Target, a cytosolic fatty-acid binding protein domain-containing protein from Paragonimus: MSKFVGKWSLVKSENYEKLLERLGTARTARRLSAATNQDITIAMPEPDRMSIISECSLGRLERTFTLGEEFEYEDTDGVRVLALIKLEEPHKLVETQHRANTDLLIIRELRKDRMIMTVDYGEVRCVREYERQ

Starting antibody Fv, heavy and light variable domains: VH: EVQLQESGPSLVKPSQTLSLTCSVTGDSINSDGWSWIRKFPGNKLEYMGYIAYWLVTKYHPSLKSRISITRDTSKNQHYLQLSSVTTEDTATYYCANRSGQYWGEGTLVTVSA VL: DIVLTQSPATLSVTPGDSVSLSCRASQSVRIFLHWYQQKSHESPRLLIKYTKLRESGIPSRFSGSGSGTDFTLSINSVETEDFGMYFCQQDASNAETFGGGTKLEIK

Predicted structure:
């Protein structure tokens, strides 16, 4: 149903290492993470439920949630977050994470054959681009 | 149903290394982060540290030089090692998942000559 | 480290009373304050997460409030099963900490 559903491969990444530094990730771990490719699988097992699986050689993170309802999960940086994910437009998926200093905002937008993921945390903006497999 | 079980020695001599195992059933340890917490005499709780999905570990600063938390996904277990123990490390040791939803029963470890 | 100070240390009440337990943080933890109950010879039990969100299976007589540095756990109409230790815990920083606890005991 949703055009977000499918498998996505990372093809471009800007400022990811700076984002990880702002999040407090140790130098060795953030350099390894920044050099690692990533796949994302998005599914909708029910009309109001979504699953997002992030995979790389370092590990796999799966979260299944109800759109518009807060849920907790441990993000890839080992931090527990309280998140809210909404499908604000058919092509725009907005995630807000409550974190210690300030909220982290993730906007996933569909543009042609790409999913553009913009992550804002404090003064840092990270942009990652994925293409459909 | 997720269940956690601590195992290891109940008595350890000063200067030795305390080694505990947490066995997890009902879920894969790859699906969560895993923590160690201890309770001292007098009902004081201390968060010792955790291991995340990607082997990222974080430790309480006061323990950083003595603590190691590791895991073995093939056995569905995670481990605590605490070196150079003293009588002040006598406590009940708990394993838990990162969110604190699931806890083991706890195991009392006494450090005594 | 972020120090969590719980007060009072002991609270003696009769079943049916309503009570409030205080937790104060030495610096802001925003919403990252959680409440646990621990009865004698039991493991801690998560009650409230993220200041005010009740864990599944926790009775509605338990509620949480506050933000930043000042937090409250409220128990409306204490039941005999509620007596025990109550701890707050913060995970806003890498050095996660617990408060010293409040003992809720029968008067």
């Amino acid at each position: 149903m949703s055009k977000f559903v499918g498998k996505w491969s990372l093809v471009k990444s800007e400022n990811y290492e700076k984002l990880l530094e702002r999040l407090g990730t140790a130098r060795t771990a953030r350099r390894l993470s920044a050099a690692t490719n990533q796949d994302i699988t998005i599914a909708m097992p029910e009309p109001d439920r979504m699953s997002i699986i992030s995979e790389c050689s370092l590990g796999r993170l799966e979260r299944t949630f109800t759109l518009g309802e807060e849920f907790e999960y441990e993000d890839t940086d080992g931090v527990r977050v309280l998140a809210l994910i909404k499908l604000e437009e058919p092509h725009k998926l907005v995630e807000t994470q409550h974190r210690a200093n300030t909220d982290l905002l993730i906007i996933r937008e569909l543009r042609k054959d790409r999913m553009i993921m913009t992550v804002d945390y404090g003064e840092v903006r990270c942009v990652r681009e994925y293409e459909r497999q | 149903e997720v269940q956690l079980q601590e195992s290891g020695p109940s008595l350890v001599k000063p200067s030795q290394t305390l080694s505990l195992t947490c066995s997890v059933t009902g879920d894969s340890i790859n699906s969560d982060g895993w923590s160690w917490i201890r309770k001292f005499p007098g009902n004081k709780l201390e968060y010792m540290g955790y291991i995340a999905y990607w082997l990222v570990t974080k430790y309480h600063p006061s323990l950083k030089s003595r603590i190691s938390i590791t895991r073995d996904t093939s056995k569905n277990q995670h481990y605590l090692q605490l070196s150079s123990v003293t009588t002040e490390d006598t406590a009940t040791y708990y394993c838990a998942n990162r969110s604190g939803q699931y806890w083991g029963e706890g195991t009392l470890v006494t450090v005594s000559a | 480290d972020i120090v969590l100070t719980q007060s009072p240390a002991t609270l003696s009440v009769t079943p049916g009373d309503s009570v409030s337990l205080s937790c104060r943080a030495s610096q802001s933890v925003r919403i990252f304050l959680h409440w646990y109950q621990q009865k004698s010879h039991e493991s801690p039990r998560l009650l409230i997460k993220y200041t005010k969100l009740r864990e599944s299976g926790i009775p509605s007589r338990f509620s949480g409030s506050g933000s930043g540095t000042d937090f409250t756990l409220s128990i409306n109409s204490v039941e005999t099963e509620d007596f025990g230790m109550y701890f707050c815990q913060q995970d806003a920083s890498n050095a996660e900490t617990f408060g010293g606890g409040t003992k809720l005991e029968i008067k």

The site considered here spanned a helical stretch of the target around Ala29, the strands and turn from Cys56 to Leu61, the segment from Glu70 to Leu82, and residues His98 to Asp103. Numbering is sequential along each chain. Antibody residues are labelled heavy or light, and unlabelled residues belong to the target. Nothing was assayed, and all structures and effects on binding were model predictions. The starting Fv, which could not be placed reliably on the target, served as the initial working design.

For heavy Trp54→Phe, in CDR-H2, predicted binding was higher. The Fv now adopted a defined pose, with the phenyl ring resting against Leu58, Gly59 and Thr76, a surface suited to a nonpolar side chain. With no reliable earlier pose for comparison, the disadvantage of tryptophan could not be traced to any contact. This mutant became the working design.

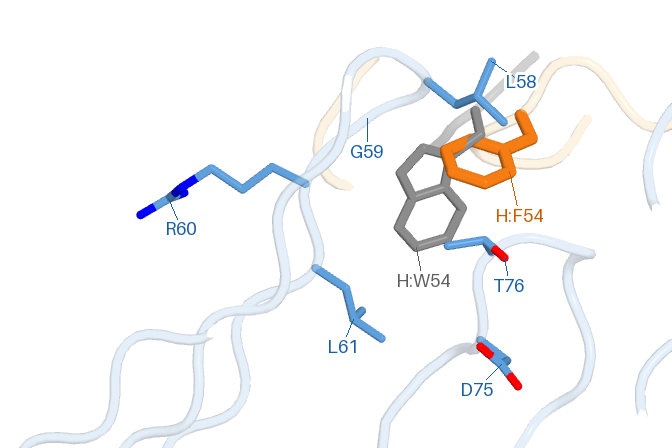
Heavy Trp54→Phe near Leu58, Gly59 and Thr76, with the old side chain in gray, the new one in orange and target residues in blue. Here and below, any dashes link polar atoms that lie close in one sampled model; only those that persist from model to model count as bonds in the text.

The next mutant carried heavy Asp32→Tyr, in CDR-H1, and its computed affinity was raised. The aspartate had lain close to Glu74, bringing two negative charges together. Tyrosine only grazed that residue, so the benefit probably came from relieving repulsion rather than from new packing. The substitution was kept.

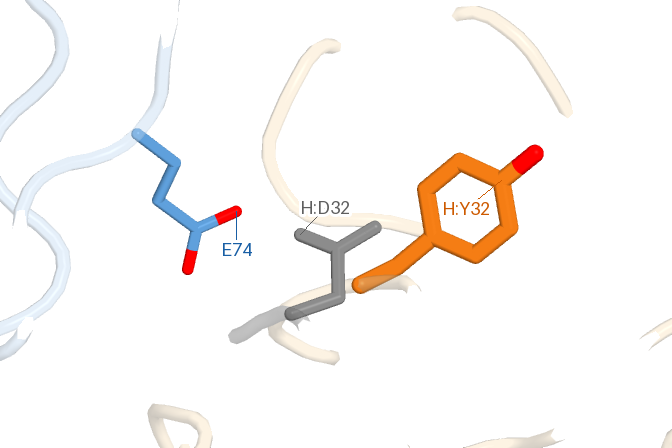
Heavy Asp32→Tyr beside Glu74.

Modelled binding under heavy Val56→Asn, in CDR-H2, was impaired. Valine had packed against Asp77, whereas asparagine made only glancing contact with Ala29 and Asp77. In this setting, packing appeared to have been given up without any hydrogen bond to satisfy the polar amide. The working design was unchanged.

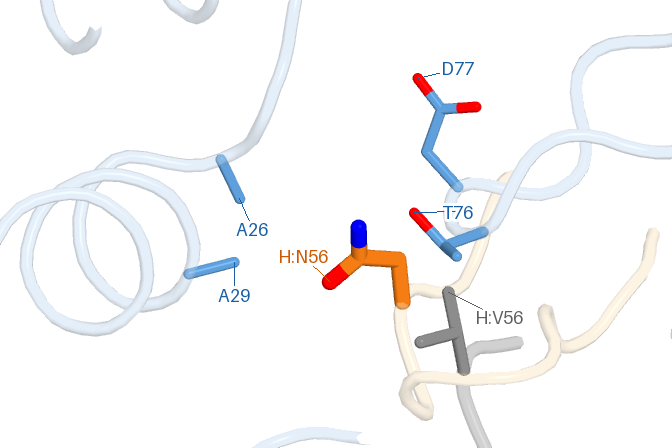
Heavy Val56→Asn among Ala26, Ala29, Thr76 and Asp77.

After heavy Gly33→Arg, heavy Tyr50→Gln and light Arg30→Leu were introduced together, the Fv showed a large predicted loss in affinity and no longer had a dependable pose. All three original residues had been engaged. Heavy Gly33 had hydrogen-bonded through its backbone to Glu74, and heavy Tyr50 had bonded to the Asp77 backbone while lying against Gly78. Light Arg30 had formed a salt bridge with Asp103, bonded to the backbone of Arg99 and Thr102, and packed on Asn101 and Thr102. Leucine could supply none of those polar links, but the loss could not be assigned to one substitution. None was kept.

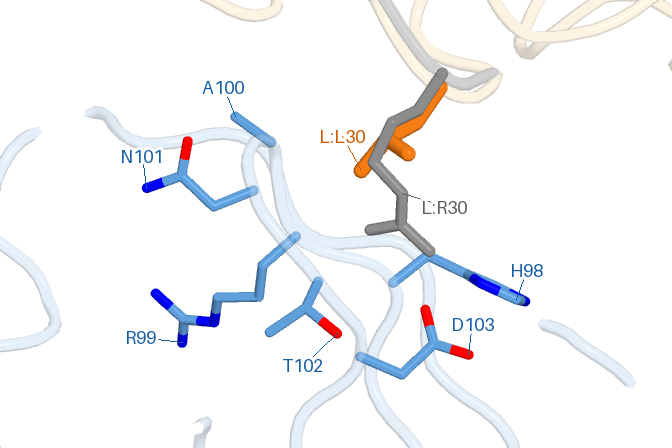
Light Arg30→Leu near His98 to Asp103, with the mutant laid onto the earlier design's pose.

For the combination of heavy Ala52→Leu, light Asp91→Tyr and light Ala92→Asn, predicted binding was lower, and the Fv docked differently. Previously, heavy Ala52 had sat against Asp77, light Asp91 had paired with Arg80, and light Ala92 had brushed Ala100. Now heavy Leu52 lay against Leu87, Glu89 and Pro90, both new light-chain residues made backbone hydrogen bonds with Lys86, and light Tyr91 also bonded to Glu88. The larger side chains may have been incompatible with the earlier pose, although their effects were not separated. The mutant was set aside.

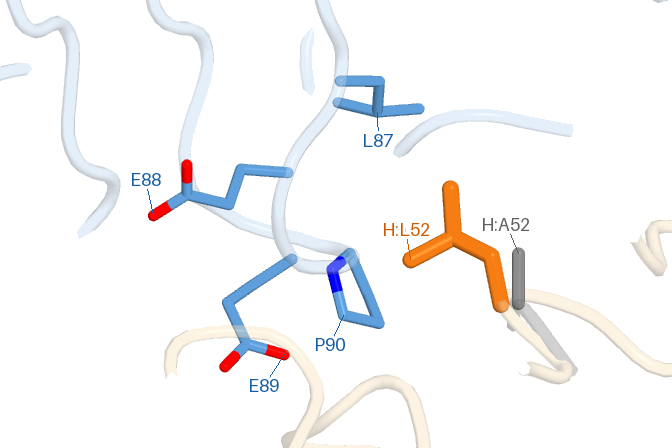
Heavy Ala52→Leu near Leu87, Glu88, Glu89 and Pro90, with the old binder laid onto the new pose.

Heavy Tyr53→Ile, light Leu53→Arg and light Asp91→Phe were then combined, and computed affinity was raised relative to the working design. Heavy Ile53 packed on Gly59, where tyrosine had made no lasting contact. Light Arg53, in CDR-L2, retained the leucine's contact with Leu82 and added packing and a salt bridge with Glu72, plus a hydrogen bond to the Glu70 backbone. In CDR-L3, light Phe91 packed against Arg80 in place of the aspartate's salt bridge.

Elsewhere, heavy Phe54 gained contact with Cys56 and a backbone-to-backbone bond with Thr76, and heavy Arg71 bonded to the Leu58 backbone. Light Arg30 stopped packing on Asn101 and Thr102, and light Tyr50 lost a hydrogen bond to Glu72. The gain belonged to the three substitutions as a set, and all were carried forward.

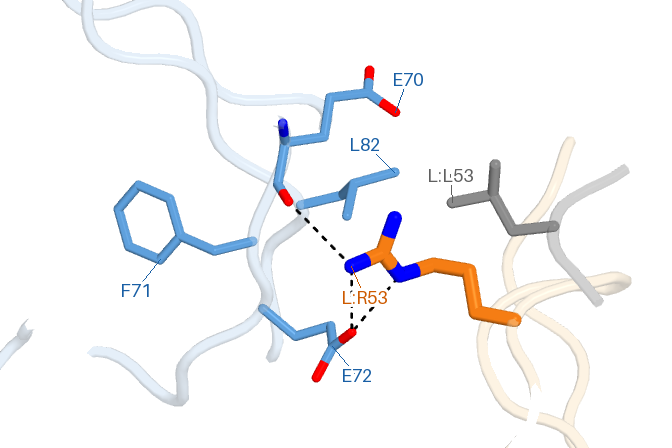
Light Leu53→Arg among Glu70, Phe71, Glu72 and Leu82.

Binding under heavy Leu55→Ala, in CDR-H2, was predicted to be roughly preserved. Leucine had only skimmed Leu58, and alanine made no consistent contact, while light Arg30 picked up packing on Ala100. The leucine side chain apparently contributed little here, but shortening it brought no advantage, and it was retained.

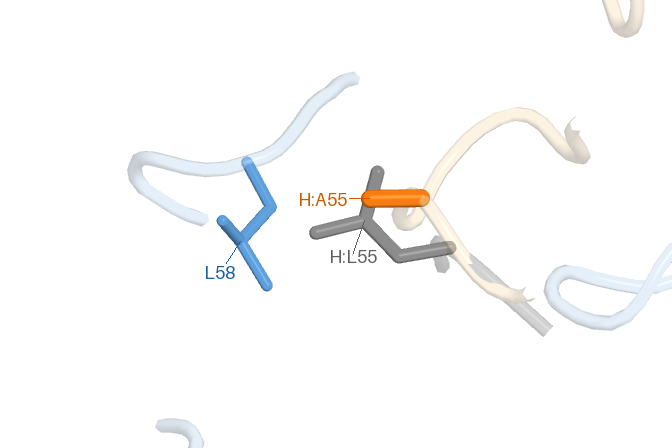
Heavy Leu55→Ala near Leu58.

After light Lys49→Tyr, a framework substitution, the model showed a large loss in affinity. Both side chains packed on Glu72, but only lysine could form a salt bridge with it. Light Arg53 also lost its bond to the Glu70 backbone, and heavy Arg98 its packing on Arg80. New contacts from heavy Val56 to Thr25 and from light Tyr50 to the Arg80 backbone did not compensate. Positive charge beside Glu72 therefore seemed important, and lysine stayed.

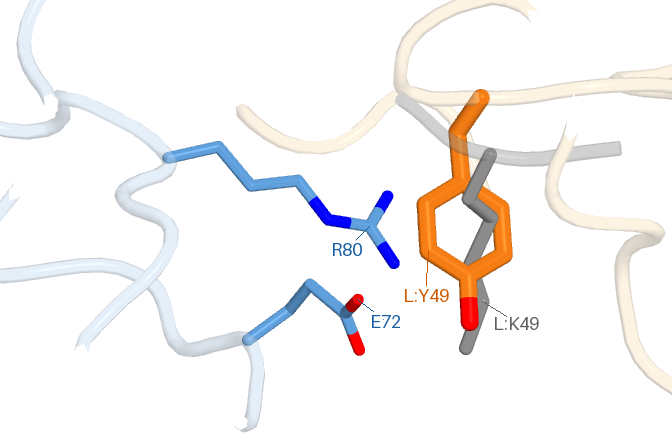
Light Lys49→Tyr near Glu72 and Arg80.

For light Arg53→Ser, predicted binding was lower. Serine scarcely reached Glu72, giving up the arginine's salt bridge, its bond to the Glu70 backbone and its packing on Glu72 and Leu82. This single substitution supported a long, basic side chain here, although it did not distinguish length from charge. Arginine was retained.

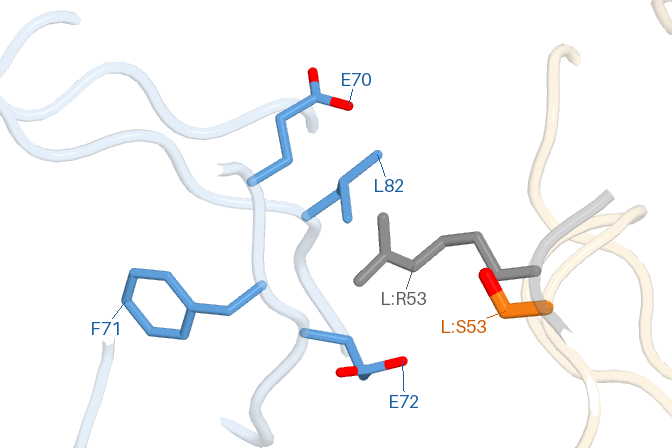
Light Arg53→Ser among Glu70, Phe71, Glu72 and Leu82.

With light Phe91→Trp, computed affinity was sharply lowered. Either ring packed on Arg80, but in the mutant light Tyr50 no longer packed on Arg80 or Val81, nor light Arg53 on Glu72. The bulkier indole may have displaced the neighbouring CDR-L2 from the target. Phenylalanine remained in the working design.

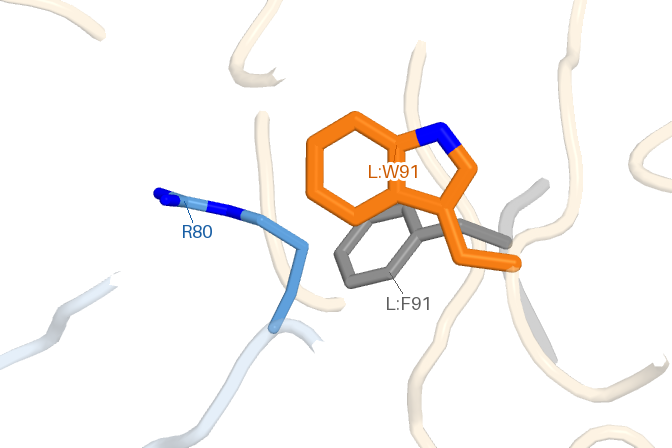
Light Phe91→Trp beside Arg80.

Modelled binding under heavy Arg98→Leu, in CDR-H3, was essentially preserved. Leucine kept the packing on Glu74 and Arg80 and the backbone hydrogen bond to Arg80, and it packed on Gly78 where arginine had bonded to that residue's backbone. Removing a positive charge near Arg80 may have offset the lost bond. The substitution was not adopted.

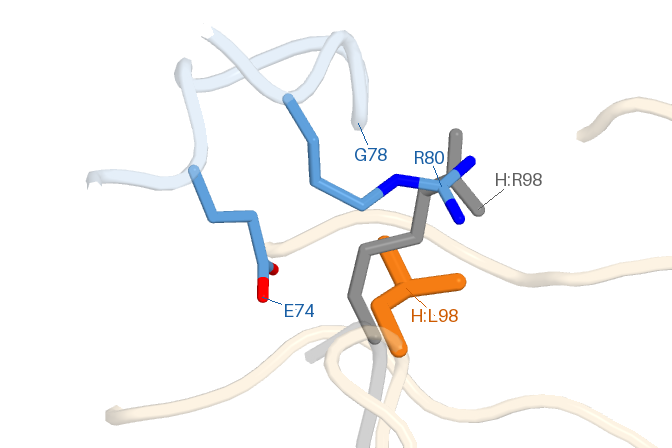
Heavy Arg98→Leu among Glu74, Gly78 and Arg80.

After heavy Val56→Asn was introduced into the current working design, the Fv showed a large predicted gain in affinity. Valine had packed only on Asp77. Asparagine now packed on Thr25, Ala29 and Asp77 and hydrogen-bonded to the backbones of Ala26 and Asp77, bridging two target loops. Light Gln89 gained a hydrogen bond to Arg80, while the heavy Gly33 bond to Glu74 and a salt bridge from light Glu96 to Arg80 were lost.

The same substitution had been unfavourable before heavy Ile53, light Arg53 and light Phe91 were present. Those changes plausibly positioned CDR-H2 so that the amide could reach its partners. This time it was kept.

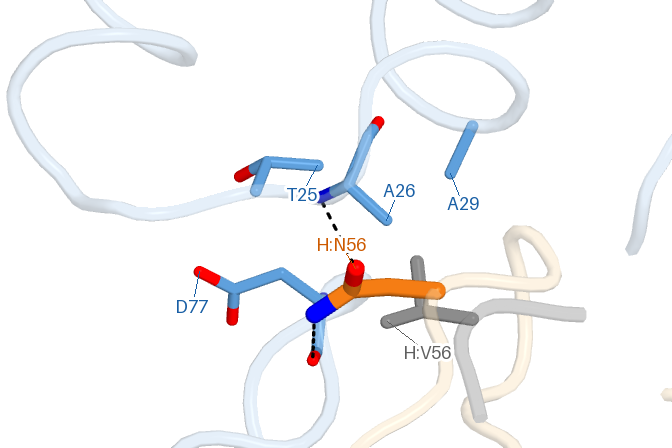
Heavy Val56→Asn among Thr25, Ala26, Ala29 and Asp77.

For heavy Leu55→Asp, predicted binding was lower. Leucine had lightly touched Ala29, Leu32 and Leu58, whereas aspartate found no stable partner. Heavy Asn30 lost its packing on Gly59 and its backbone bond with Arg60, and heavy Ile53 came away from Gly59, although the contacts of heavy Gly33 with Glu74 and light Glu96 with Arg80 returned. A charge beside this nonpolar patch may have unsettled the nearby loops. The mutant was not retained.

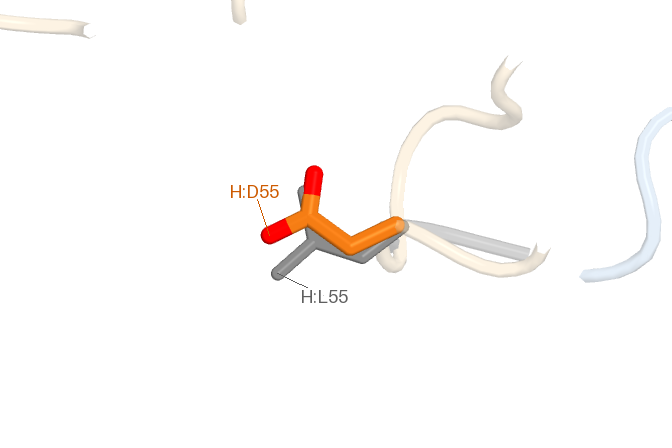
Heavy Leu55→Asp, with the old binder laid onto the new pose and no target residue close enough to be drawn.

The reversion heavy Phe54→Trp left computed affinity neither clearly raised nor lowered. Tryptophan kept the phenylalanine's contacts with Cys56, Leu58, Gly59 and Thr76, extended to Gln38, Ser54 and Glu55, and bonded to the Gly59 backbone. The added contacts did not explain the unchanged outcome. The earlier preference for phenylalanine thus seemed to depend on the surrounding sequence, and the working design stood.

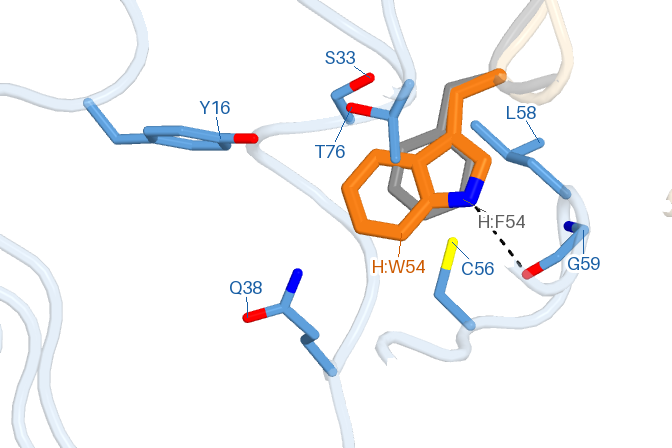
Heavy Phe54→Trp near Gln38, Cys56, Leu58, Gly59 and Thr76.

Predicted binding under heavy Leu55→Phe was severely impaired. The ring packed on Leu58, replacing the leucine's slight contacts with Ala29, Leu32 and Leu58, while heavy Ile53 lost its packing on Leu61. The heavy Gly33 and light Glu96 contacts again returned, and light His34 bonded to Arg80. A rigid ring may have shifted CDR-H2, but these contact changes did not account well for so large a loss. Leucine was kept.

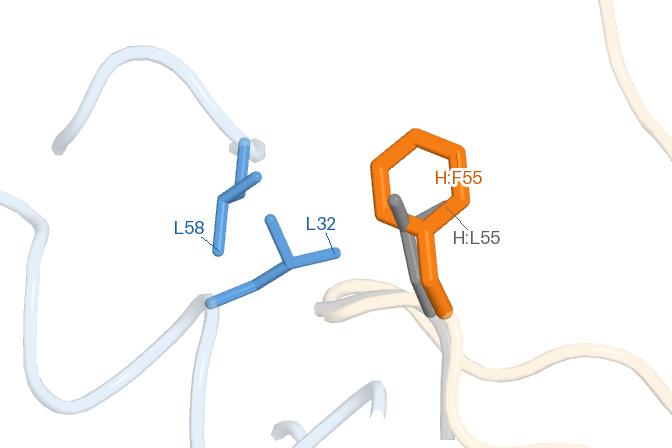
Heavy Leu55→Phe near Leu32 and Leu58.

The best design overall carried heavy Asp32→Tyr, Tyr53→Ile, Trp54→Phe and Val56→Asn, with light Leu53→Arg and Asp91→Phe. Its predicted binding was far stronger than that of the starting Fv, and its interface was modelled with confidence.

Final sequence: VH: EVQLQESGPSLVKPSQTLSLTCSVTGDSINSYGWSWIRKFPGNKLEYMGYIAIFLNTKYHPSLKSRISITRDTSKNQHYLQLSSVTTEDTATYYCANRSGQYWGEGTLVTVSA VL: DIVLTQSPATLSVTPGDSVSLSCRASQSVRIFLHWYQQKSHESPRLLIKYTKRRESGIPSRFSGSGSGTDFTLSINSVETEDFGMYFCQQFASNAETFGGGTKLEIK

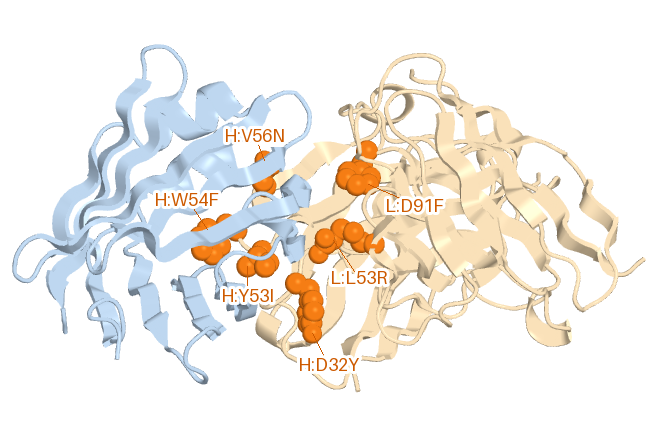
The whole final complex, with the target in pale blue, the binder in pale orange and the side chains that differ from the start as orange spheres.

Taken together, the predictions favoured a CDR-H2 that combined nonpolar packing with hydrogen bonds to the target backbone. This meant an aromatic ring at heavy 54 against Cys56, Leu58, Gly59 and Thr76, and asparagine at heavy 56 between Ala26 and Asp77, provided the rest of the interface positioned it. Heavy Ile53 on Gly59 to Leu61, and heavy Tyr50 and Ala52 at Asp77, completed this patch, although none was tested alone.

On the light chain, the predictions favoured basic side chains at positions 49 and 53 around Glu72, and phenylalanine rather than tryptophan at 91 against Arg80. Light Tyr50 along Arg80 to Leu82 and light Arg30 at Asp103 also carried the modelled interface. Heavy 98 accepted arginine or leucine, and heavy 55 tolerated leucine or alanine. The features to avoid, by these predictions, were an acidic residue at heavy 32 facing Glu74, loss of either positive charge near Glu72, aspartate or phenylalanine at heavy 55, and extra bulk at light 91.